# Mutating an antibody Fv against a STAS/SEC14 domain-containing protein

The target, a STAS/SEC14 domain-containing protein from Alphaproteobacteria: MLSQLEIDTQDRLCIWRIGGETSLDALRVGYAQRFEHPDWAPDLMSMSVLTRLGLGAFTPDMAVQFADFVRQCDLDHGRTASRAAIVCGDEMARALLYYWEKKATQVLGRQERSFSTEADARQWLLTGKDSRVA

The starting Fv: VH: QVQLVQSGAEVKKPGASVKVSCKAFGYTKNGDFIHWVRQAPGQGLEWVGWILLNADESRYAQKFQGRVTMTRDTSISTAYMELSRLRSDDTAVYYCARSSPGPGSNAFAYWGQGTMVTVSS VL: DIQMTQSPSSVSASVGDRVTIACQASQSISKNINWYQQRPGKAPQLLIYKASTLQSGVPSRFSGSGSGTDFTLTINSLQPEDFATYYCQQLKSYPRTFGGGTKLEIK

This is the structural model for those sequences.
Amino acid sequence: MLSQLEIDTQDRLCIWRIGGETSLDALRVGYAQRFEHPDWAPDLMSMSVLTRLGLGAFTPDMAVQFADFVRQCDLDHGRTASRAAIVCGDEMARALLYYWEKKATQVLGRQERSFSTEADARQWLLTGKDSRVA
Amino acid sequence: QVQLVQSGAEVKKPGASVKVSCKAFGYTKNGDFIHWVRQAPGQGLEWVGWILLNADESRYAQKFQGRVTMTRDTSISTAYMELSRLRSDDTAVYYCARSSPGPGSNAFAYWGQGTMVTVSS
Amino acid sequence: DIQMTQSPSSVSASVGDRVTIACQASQSISKNINWYQQRPGKAPQLLIYKASTLQSGVPSRFSGSGSGTDFTLTINSLQPEDFATYYCQQLKSYPRTFGGGTKLEIK
Repeated sequence: MLSQLEIDTQDRLCIWRIGGETSLDALRVGYAQRFEHPDWAPDLMSMSVLTRLGLGAFTPDMAVQFADFVRQCDLDHGRTASRAAIVCGDEMARALLYYWEKKATQVLGRQERSFSTEADARQWLLTGKDSRVA
Repeated sequence: QVQLVQSGAEVKKPGASVKVSCKAFGYTKNGDFIHWVRQAPGQGLEWVGWILLNADESRYAQKFQGRVTMTRDTSISTAYMELSRLRSDDTAVYYCARSSPGPGSNAFAYWGQGTMVTVSS
Repeated sequence: DIQMTQSPSSVSASVGDRVTIACQASQSISKNINWYQQRPGKAPQLLIYKASTLQSGVPSRFSGSGSGTDFTLTINSLQPEDFATYYCQQLKSYPRTFGGGTKLEIK
């Protein structure tokens, strides 16, 4: 699995780039590495950029377990950010992710939304304005 | 209060293995890593690797790859570091460490007391 | 790997002196540096994180500065408890690497 984390201190975004085959534990480690980043802060908005991620192997049970892990990490680390974006250019995968954005919002207590481009996600994360429909 | 308590000193012969434990007391955060750092007598600090307590994943410094294994037992909030094929230059104090919650969470704010491992014939 | 070059390796000073310890990274680490104090026979203790932020409970006579590749730890008006070994640590990348240490001794 490809997993890279960066923090954009100008825009105050935590950006996680994920690709290839994955497992639940690999996703847990990849998410948790933000708390090791020296520029991490609880109010950073987050963007997860999916590149050729093997979503077909990701079961509904795994998605629930991952969301619960994220929720517990966010509580323990005091996360206050209200928005998180998922960027996925694959149209079929993005359709599946729209289903999950409602479920993730219920579990995590923040807005989770998917976008086809980083630019659209970044605009929404910074301003709250959703341009993916317009 | 977070407290890390390590297992006691070990004396080993070259070629043996050693397993050091690090038990976390008090509040333990989900998504926190236990790091292992060693210090040879009169020498500086050297990062060995980390393990995430609530996942089956670890990473090691390249020089230890193939000789070190980090494991955990989540039911007792304990991390382990096992170093095999010991040689005399593995003689060191081995520390476990973790970050604090909130701002500065990436700094090693909590350290175990250290475990002296002596490798001698 | 990012190498951390720490200088001096030792310094002799008197109570009340001002001491500066330097640390240089082999590539830019922005402000991703911590400083630790280690007394003989004890585990290291965090002093400063993110180059300049004091850990809770650390006396204000300690300060850190720098960005990029060059960093300093300054101790104003040394006290008897400050005679220890000091280490910098980079957090930009893995493996986490430490400076070689600076032993501060009583003159």

All structures and outcomes here were computed, and none was measured at the bench. Numbering is sequential along each chain. Antibody residues are marked heavy or light, and the rest belong to the target.

The site covered two helical stretches, Asp25 to Glu36 and Phe69 to His77, plus the adjoining loop residues His37, Pro38, Asp39 and Gly78. Heavy CDR-H1 reached both helices, while CDR-H2 lay mainly around Asp25 and Val29. CDR-H3 and the light chain met the end of the first helix and the loop after it.

## Heavy Phe33Tyr and Asn54Ser

Heavy Phe33 in CDR-H1 rested against Ala32, Gln33 and Glu36, and heavy Asn54 in CDR-H2 touched Phe69. With both mutated, predicted affinity fell sharply, so the starting design remained the baseline.

The variant could not be placed reliably on the target. A tyrosine hydroxyl needs room and a polar partner, and may have found neither, while serine may have been too short to reach Phe69. Either mutation could have been responsible.

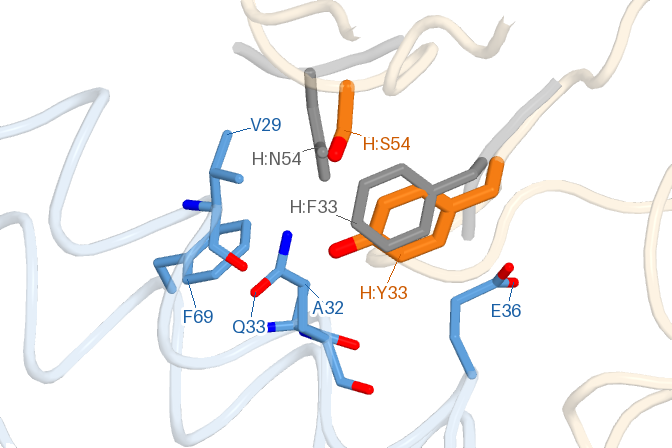
Heavy Phe33Tyr and Asn54Ser overlaid on the baseline pose, with old side chains gray, new ones orange, and target Val29, Ala32, Gln33, Glu36 and Phe69 blue. Dashes in these pictures mark polar contacts in a single prediction; the discussion ignores those that don't recur across predictions.

## Heavy Ser105Pro and light Asn32His

Heavy Ser105 in CDR-H3 hydrogen-bonded to the backbone of Phe35, and light Asn32 in CDR-L1 lay against Pro38. The calculation favored this pair, which became part of the baseline.

Light His32 kept the Pro38 contact, whereas heavy Pro105 made no lasting contact. Heavy Asn106 gained a hydrogen bond to the His37 backbone, and heavy Tyr27 stopped packing against Asp76. Proline may have stiffened CDR-H3 in a useful shape, or the histidine ring may have offered Pro38 a better surface.

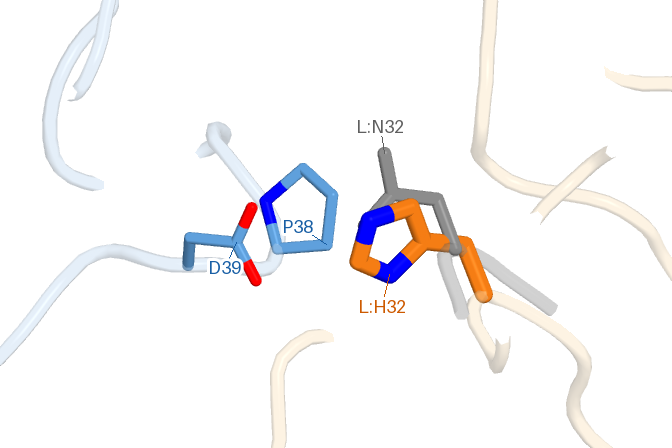
Light Asn32His beside target Pro38 and Asp39.

## Light Lys92Thr

Light Lys92 in CDR-L3 had no consistent contact with the target. Predicted affinity rose with threonine there, and the mutation was carried forward.

The threonine did not engage the target either, but light His32 now also packed against Asp39. The effect was probably indirect, with a shorter, uncharged side chain letting the neighboring CDR-L1 settle against the target loop.

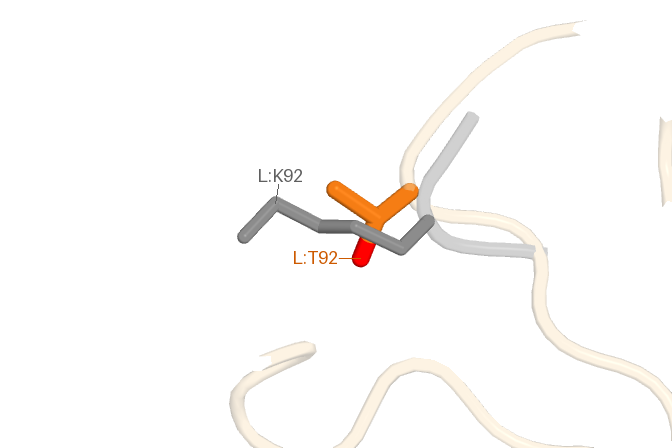
Light Lys92Thr, with no target residue near enough to draw.

## Heavy Gly31Asn and Phe33Val

In CDR-H1, heavy Gly31 grazed Ala32, Phe35, Phe69, Cys73 and His77, while heavy Phe33 covered Ala32, Gln33 and Glu36. These mutations were expected to hurt badly and were dropped.

No dependable binding pose emerged. The glycine sat between the two helices, where a side chain might not fit, and valine offers much less surface than a phenyl ring. The variant did not separate these explanations.

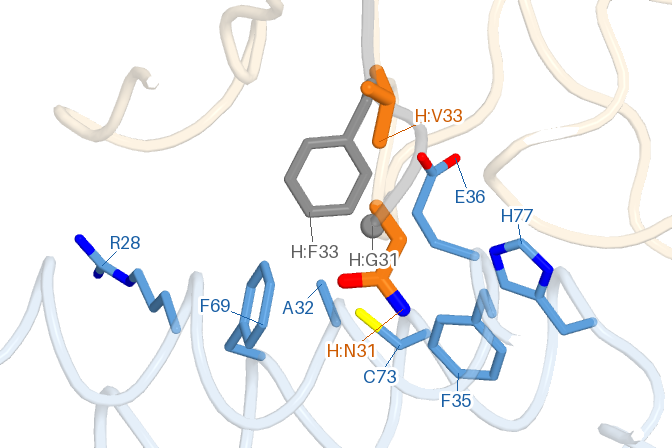
Heavy Gly31Asn and Phe33Val overlaid on the baseline pose, among target Ala32, Phe35, Glu36, Phe69, Cys73 and His77.

## Heavy Asp32Lys and Phe33Arg, light Leu91Met and Tyr94Pro

Heavy Asp32 hydrogen-bonded to His77, next to heavy Phe33 on the first helix. In CDR-L3, light Leu91 touched Pro38 and light Tyr94 hydrogen-bonded to Glu36. The set was strongly disfavored by the calculation, and the baseline stood.

The modelled complex was too uncertain to assign contacts. Adjacent positive charges in CDR-H1 may have been costly to bury, and proline could not replace the tyrosine's hydrogen bond, but no single mutation could be blamed.

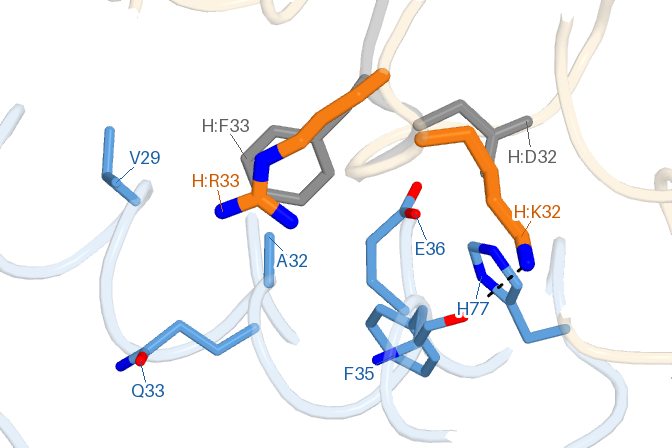
Heavy Asp32Lys and Phe33Arg with target Val29, Ala32, Gln33, Phe35, Glu36 and His77.

## Heavy Asn30Thr, Asp32Phe, Ile34Leu and Gly102Arg

Heavy Asn30 packed against Gln72 and Cys73 and hydrogen-bonded with Asp76 and His77. Heavy Asp32 also bonded to His77, heavy Ile34 had no regular target partner, and heavy Gly102 in CDR-H3 brushed Asp76 and His77. Together the mutations were expected to enhance affinity, and all four entered the baseline.

Heavy Thr30 now reached Phe69 as well as Gln72 and Cys73, keeping a backbone hydrogen bond with Asp76. Heavy Phe32 lay against His77. Heavy Leu34 stayed out of the interface, heavy Arg102 only skimmed Gly78, and heavy Asn106 lost its bond to His37. Plausibly, the second helix suited a methyl group and an aromatic ring better than polar groups that must shed water to bind, though the individual contributions were unresolved.

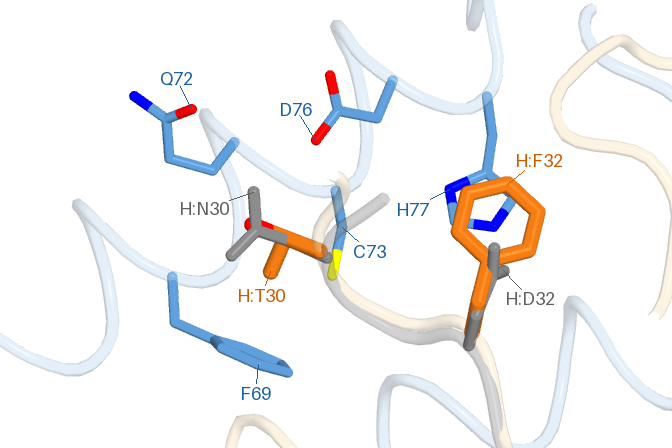
Heavy Asn30Thr and Asp32Phe with target Phe69, Gln72, Cys73, Asp76 and His77.

## Heavy Gly31Arg, Phe33Ile, Leu52Ile and Asp56Ile

Heavy Gly31 lightly touched both helices, and heavy Phe33 still covered Ala32, Gln33 and Glu36. In CDR-H2, heavy Leu52 met Val29 and heavy Asp56 made a backbone hydrogen bond with Asp25. Predicted affinity fell steeply, and none of the mutations was kept.

The prediction settled on no clear pose. Crowding at the glycine and loss of the aromatic ring were again reasonable suspects, although the CDR-H2 changes could have contributed.

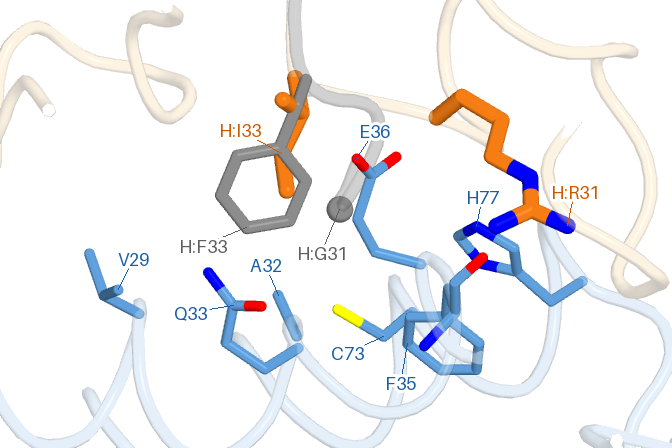
Heavy Gly31Arg and Phe33Ile overlaid on the baseline pose, near target Ala32, Gln33, Phe35, Glu36, Cys73 and His77.

## Heavy Asn54Asp and Arg102Ser

Heavy Asn54 leaned on Phe69, and heavy Arg102 just reached Gly78. The pair was predicted to be harmless but no real help, so the baseline was unchanged.

Heavy Asp54 still touched Phe69, while heavy Ser102 had no stable contact. Heavy Thr30 gained a hydrogen bond to Asp76, and heavy Asp56 lost its bond with Asp25. Aspartate probably served because it matches asparagine in shape, and the arginine appeared dispensable.

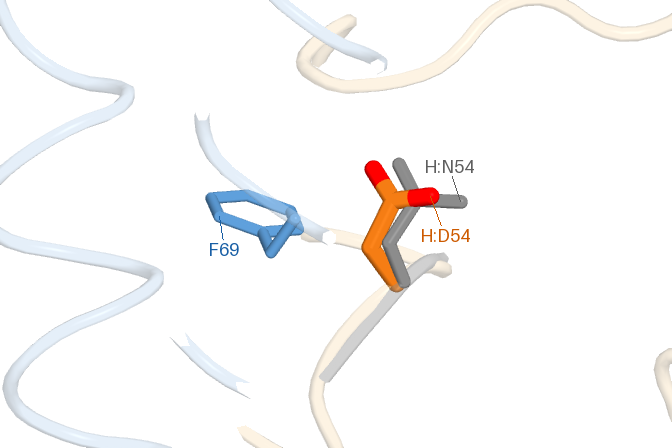
Heavy Asn54Asp beside target Phe69.

## Heavy Gly104Asp

Heavy Gly104 sat in CDR-H3 without a persistent target contact. Aspartate there was expected to reduce affinity and was not retained.

The new side chain found no partner. Heavy Thr30 and heavy Asn106 gained hydrogen bonds to Asp76 and the His37 backbone, respectively, but heavy Asp56 lost its bond with Asp25, and heavy Glu57 came close to that like-charged residue. These mixed changes did not clearly explain the result. The loop may have needed glycine's flexibility, or extra negative charge may have suited this acidic site poorly.

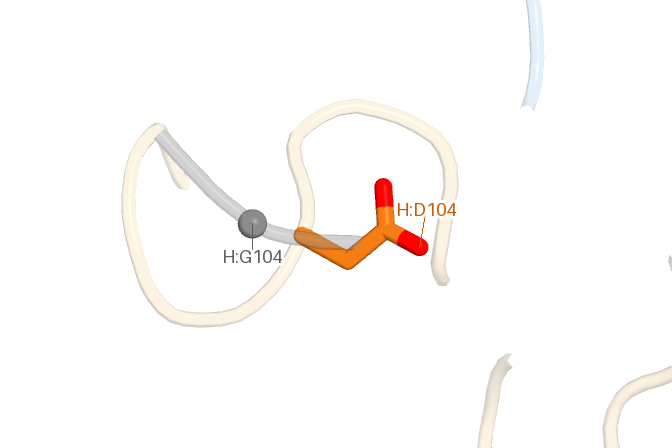
Heavy Gly104Asp, with no target residue within drawing range.

## Heavy Thr28Ser and light Arg96Asn

Heavy Thr28 in CDR-H1 made glancing contact with Asp76, and light Arg96 in CDR-L3 hydrogen-bonded to the Glu36 backbone. The variant was predicted to be harmful and was set aside.

Heavy Ser28 still grazed Asp76, but light Asn96 no longer reached Glu36. The bonds from heavy Asn106 to Glu36 and heavy Asp56 to Asp25 also disappeared. Losing a long, positive side chain beside Glu36 seemed the likelier cause, though it was not tested alone.

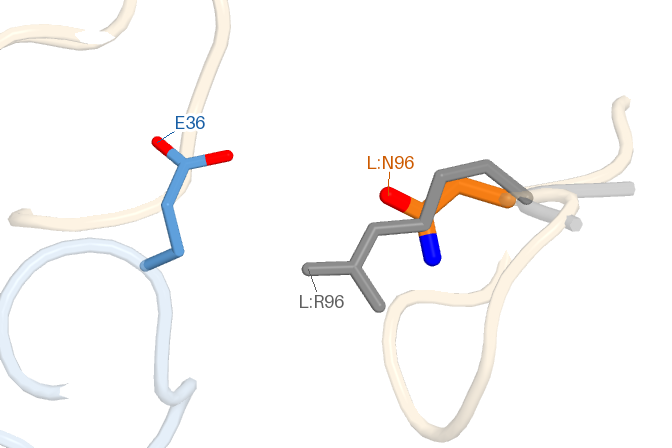
Light Arg96Asn beside target Glu36.

## Heavy Asn106Pro

Heavy Asn106 in CDR-H3 lay against Glu36 and hydrogen-bonded to its backbone. Predicted affinity hardly moved with proline, and the baseline kept asparagine.

Heavy Pro106 gave up the hydrogen bond but rested against Glu36, His37 and Pro38. The broader packing may have offset that loss.

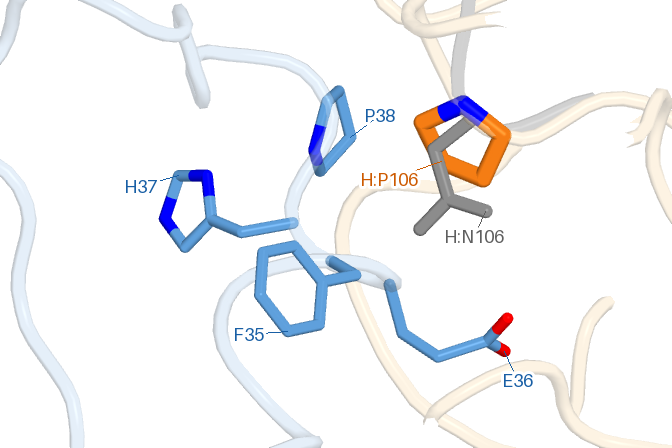
Heavy Asn106Pro with target Phe35, Glu36, His37 and Pro38.

## Heavy Asn54Glu, Pro103Met and Asn106Arg, light Tyr94Ser

Heavy Asn54 touched Phe69, and heavy Pro103 in CDR-H3 had no firm contact. Heavy Asn106 and light Tyr94 both hydrogen-bonded to Glu36. The calculation heavily disfavored this combination, leaving the baseline in place.

The Fv shifted on the target, none of the new residues held a contact, and heavy Asp56 lost its bond with Asp25. Disrupting the group around Glu36 may have released the original pose. Since proline had been tolerated at heavy 106, losing that residue's hydrogen bond alone was an unlikely explanation.

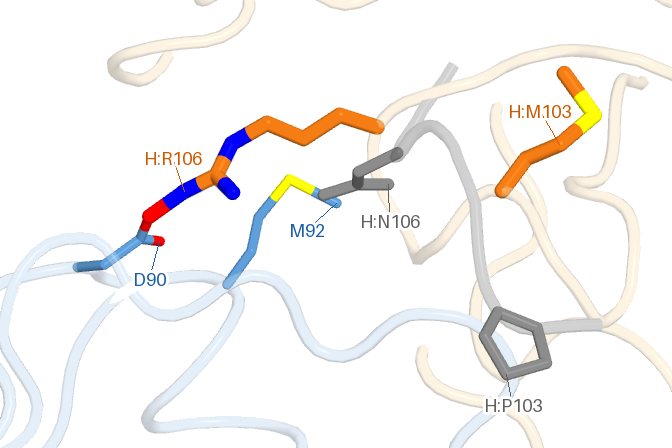
Heavy Asn106Arg and Pro103Met with target Asp90 and Met92, the baseline overlaid on the variant's pose.

## Heavy Phe33Asp and His35Arg

Heavy Phe33 packed along Ala32, Gln33 and Glu36, and nearby heavy His35 hydrogen-bonded to Glu36. The mutations were expected to reduce affinity greatly and were discarded.

There was no trustworthy pose to inspect. Aspartate would put a negative charge beside Glu36 in place of a hydrophobic ring. Arginine, despite its complementary charge, may have been too long for the histidine's space.

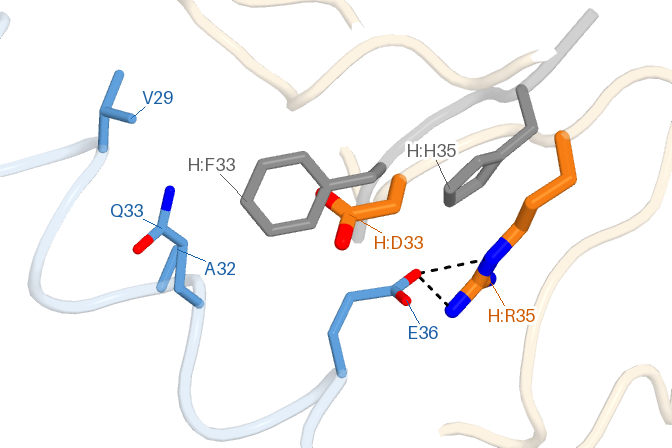
Heavy Phe33Asp and His35Arg with target Val29, Ala32, Gln33 and Glu36.

## Heavy Glu57Ala

Heavy Glu57 in CDR-H2 lay against Asp25 and Val29. Trimming it to alanine left predicted affinity about level, and the mutation was not adopted.

Heavy Ala57 only brushed Val29. Light Arg96 formed a salt bridge with Glu36, and heavy Asn106 traded its bond to the Glu36 backbone for bonds to the His37 and Pro38 backbones. These adjustments, or the removal of an acid near Asp25, may have balanced the lost packing.

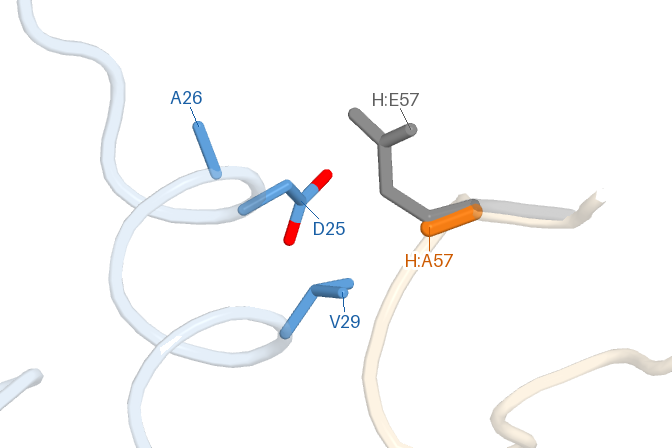
Heavy Glu57Ala with target Asp25, Ala26 and Val29.

## The resulting design and what the target wants

The best design overall: VH: QVQLVQSGAEVKKPGASVKVSCKAFGYTKTGFFLHWVRQAPGQGLEWVGWILLNADESRYAQKFQGRVTMTRDTSISTAYMELSRLRSDDTAVYYCARSSPRPGPNAFAYWGQGTMVTVSS VL: DIQMTQSPSSVSASVGDRVTIACQASQSISKHINWYQQRPGKAPQLLIYKASTLQSGVPSRFSGSGSGTDFTLTINSLQPEDFATYYCQQLTSYPRTFGGGTKLEIK

It carried heavy Asn30Thr, Asp32Phe, Ile34Leu, Gly102Arg and Ser105Pro, plus light Asn32His and Lys92Thr. The calculation favored it far above the start and modelled its interface confidently.

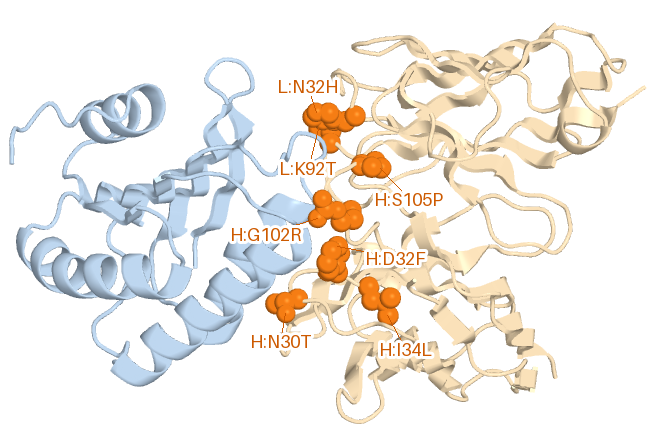
The whole complex, with the target pale blue, the Fv pale orange and side chains that differ from the start as orange spheres.

The predictions favored a CDR-H1 that packed across both helices: compact heavy Thr30 against Phe69, Gln72 and Cys73, aromatic heavy Phe32 against His77, and heavy Phe33 over Ala32, Gln33 and Glu36. Hydrophobic heavy Trp50 and heavy Leu52 covered Val29.

Around the target's acids, the favored design placed hydrogen-bond donors and positive charges. Heavy His35, heavy Asn106, light Tyr94 and light Arg96 surrounded Glu36, and heavy Lys29 paired with Asp76. Light His32 and light Lys50 met Asp39, beside light Leu91 on Pro38. There was some latitude for aspartate at heavy 54, alanine at heavy 57, serine at heavy 102 and proline at heavy 106.

The predictions argued most strongly against replacing heavy Phe33 or enlarging heavy Gly31, although those changes always came with others. They also disfavored aspartate at heavy 104 and variants that removed heavy His35, light Tyr94 or light Arg96 from around Glu36.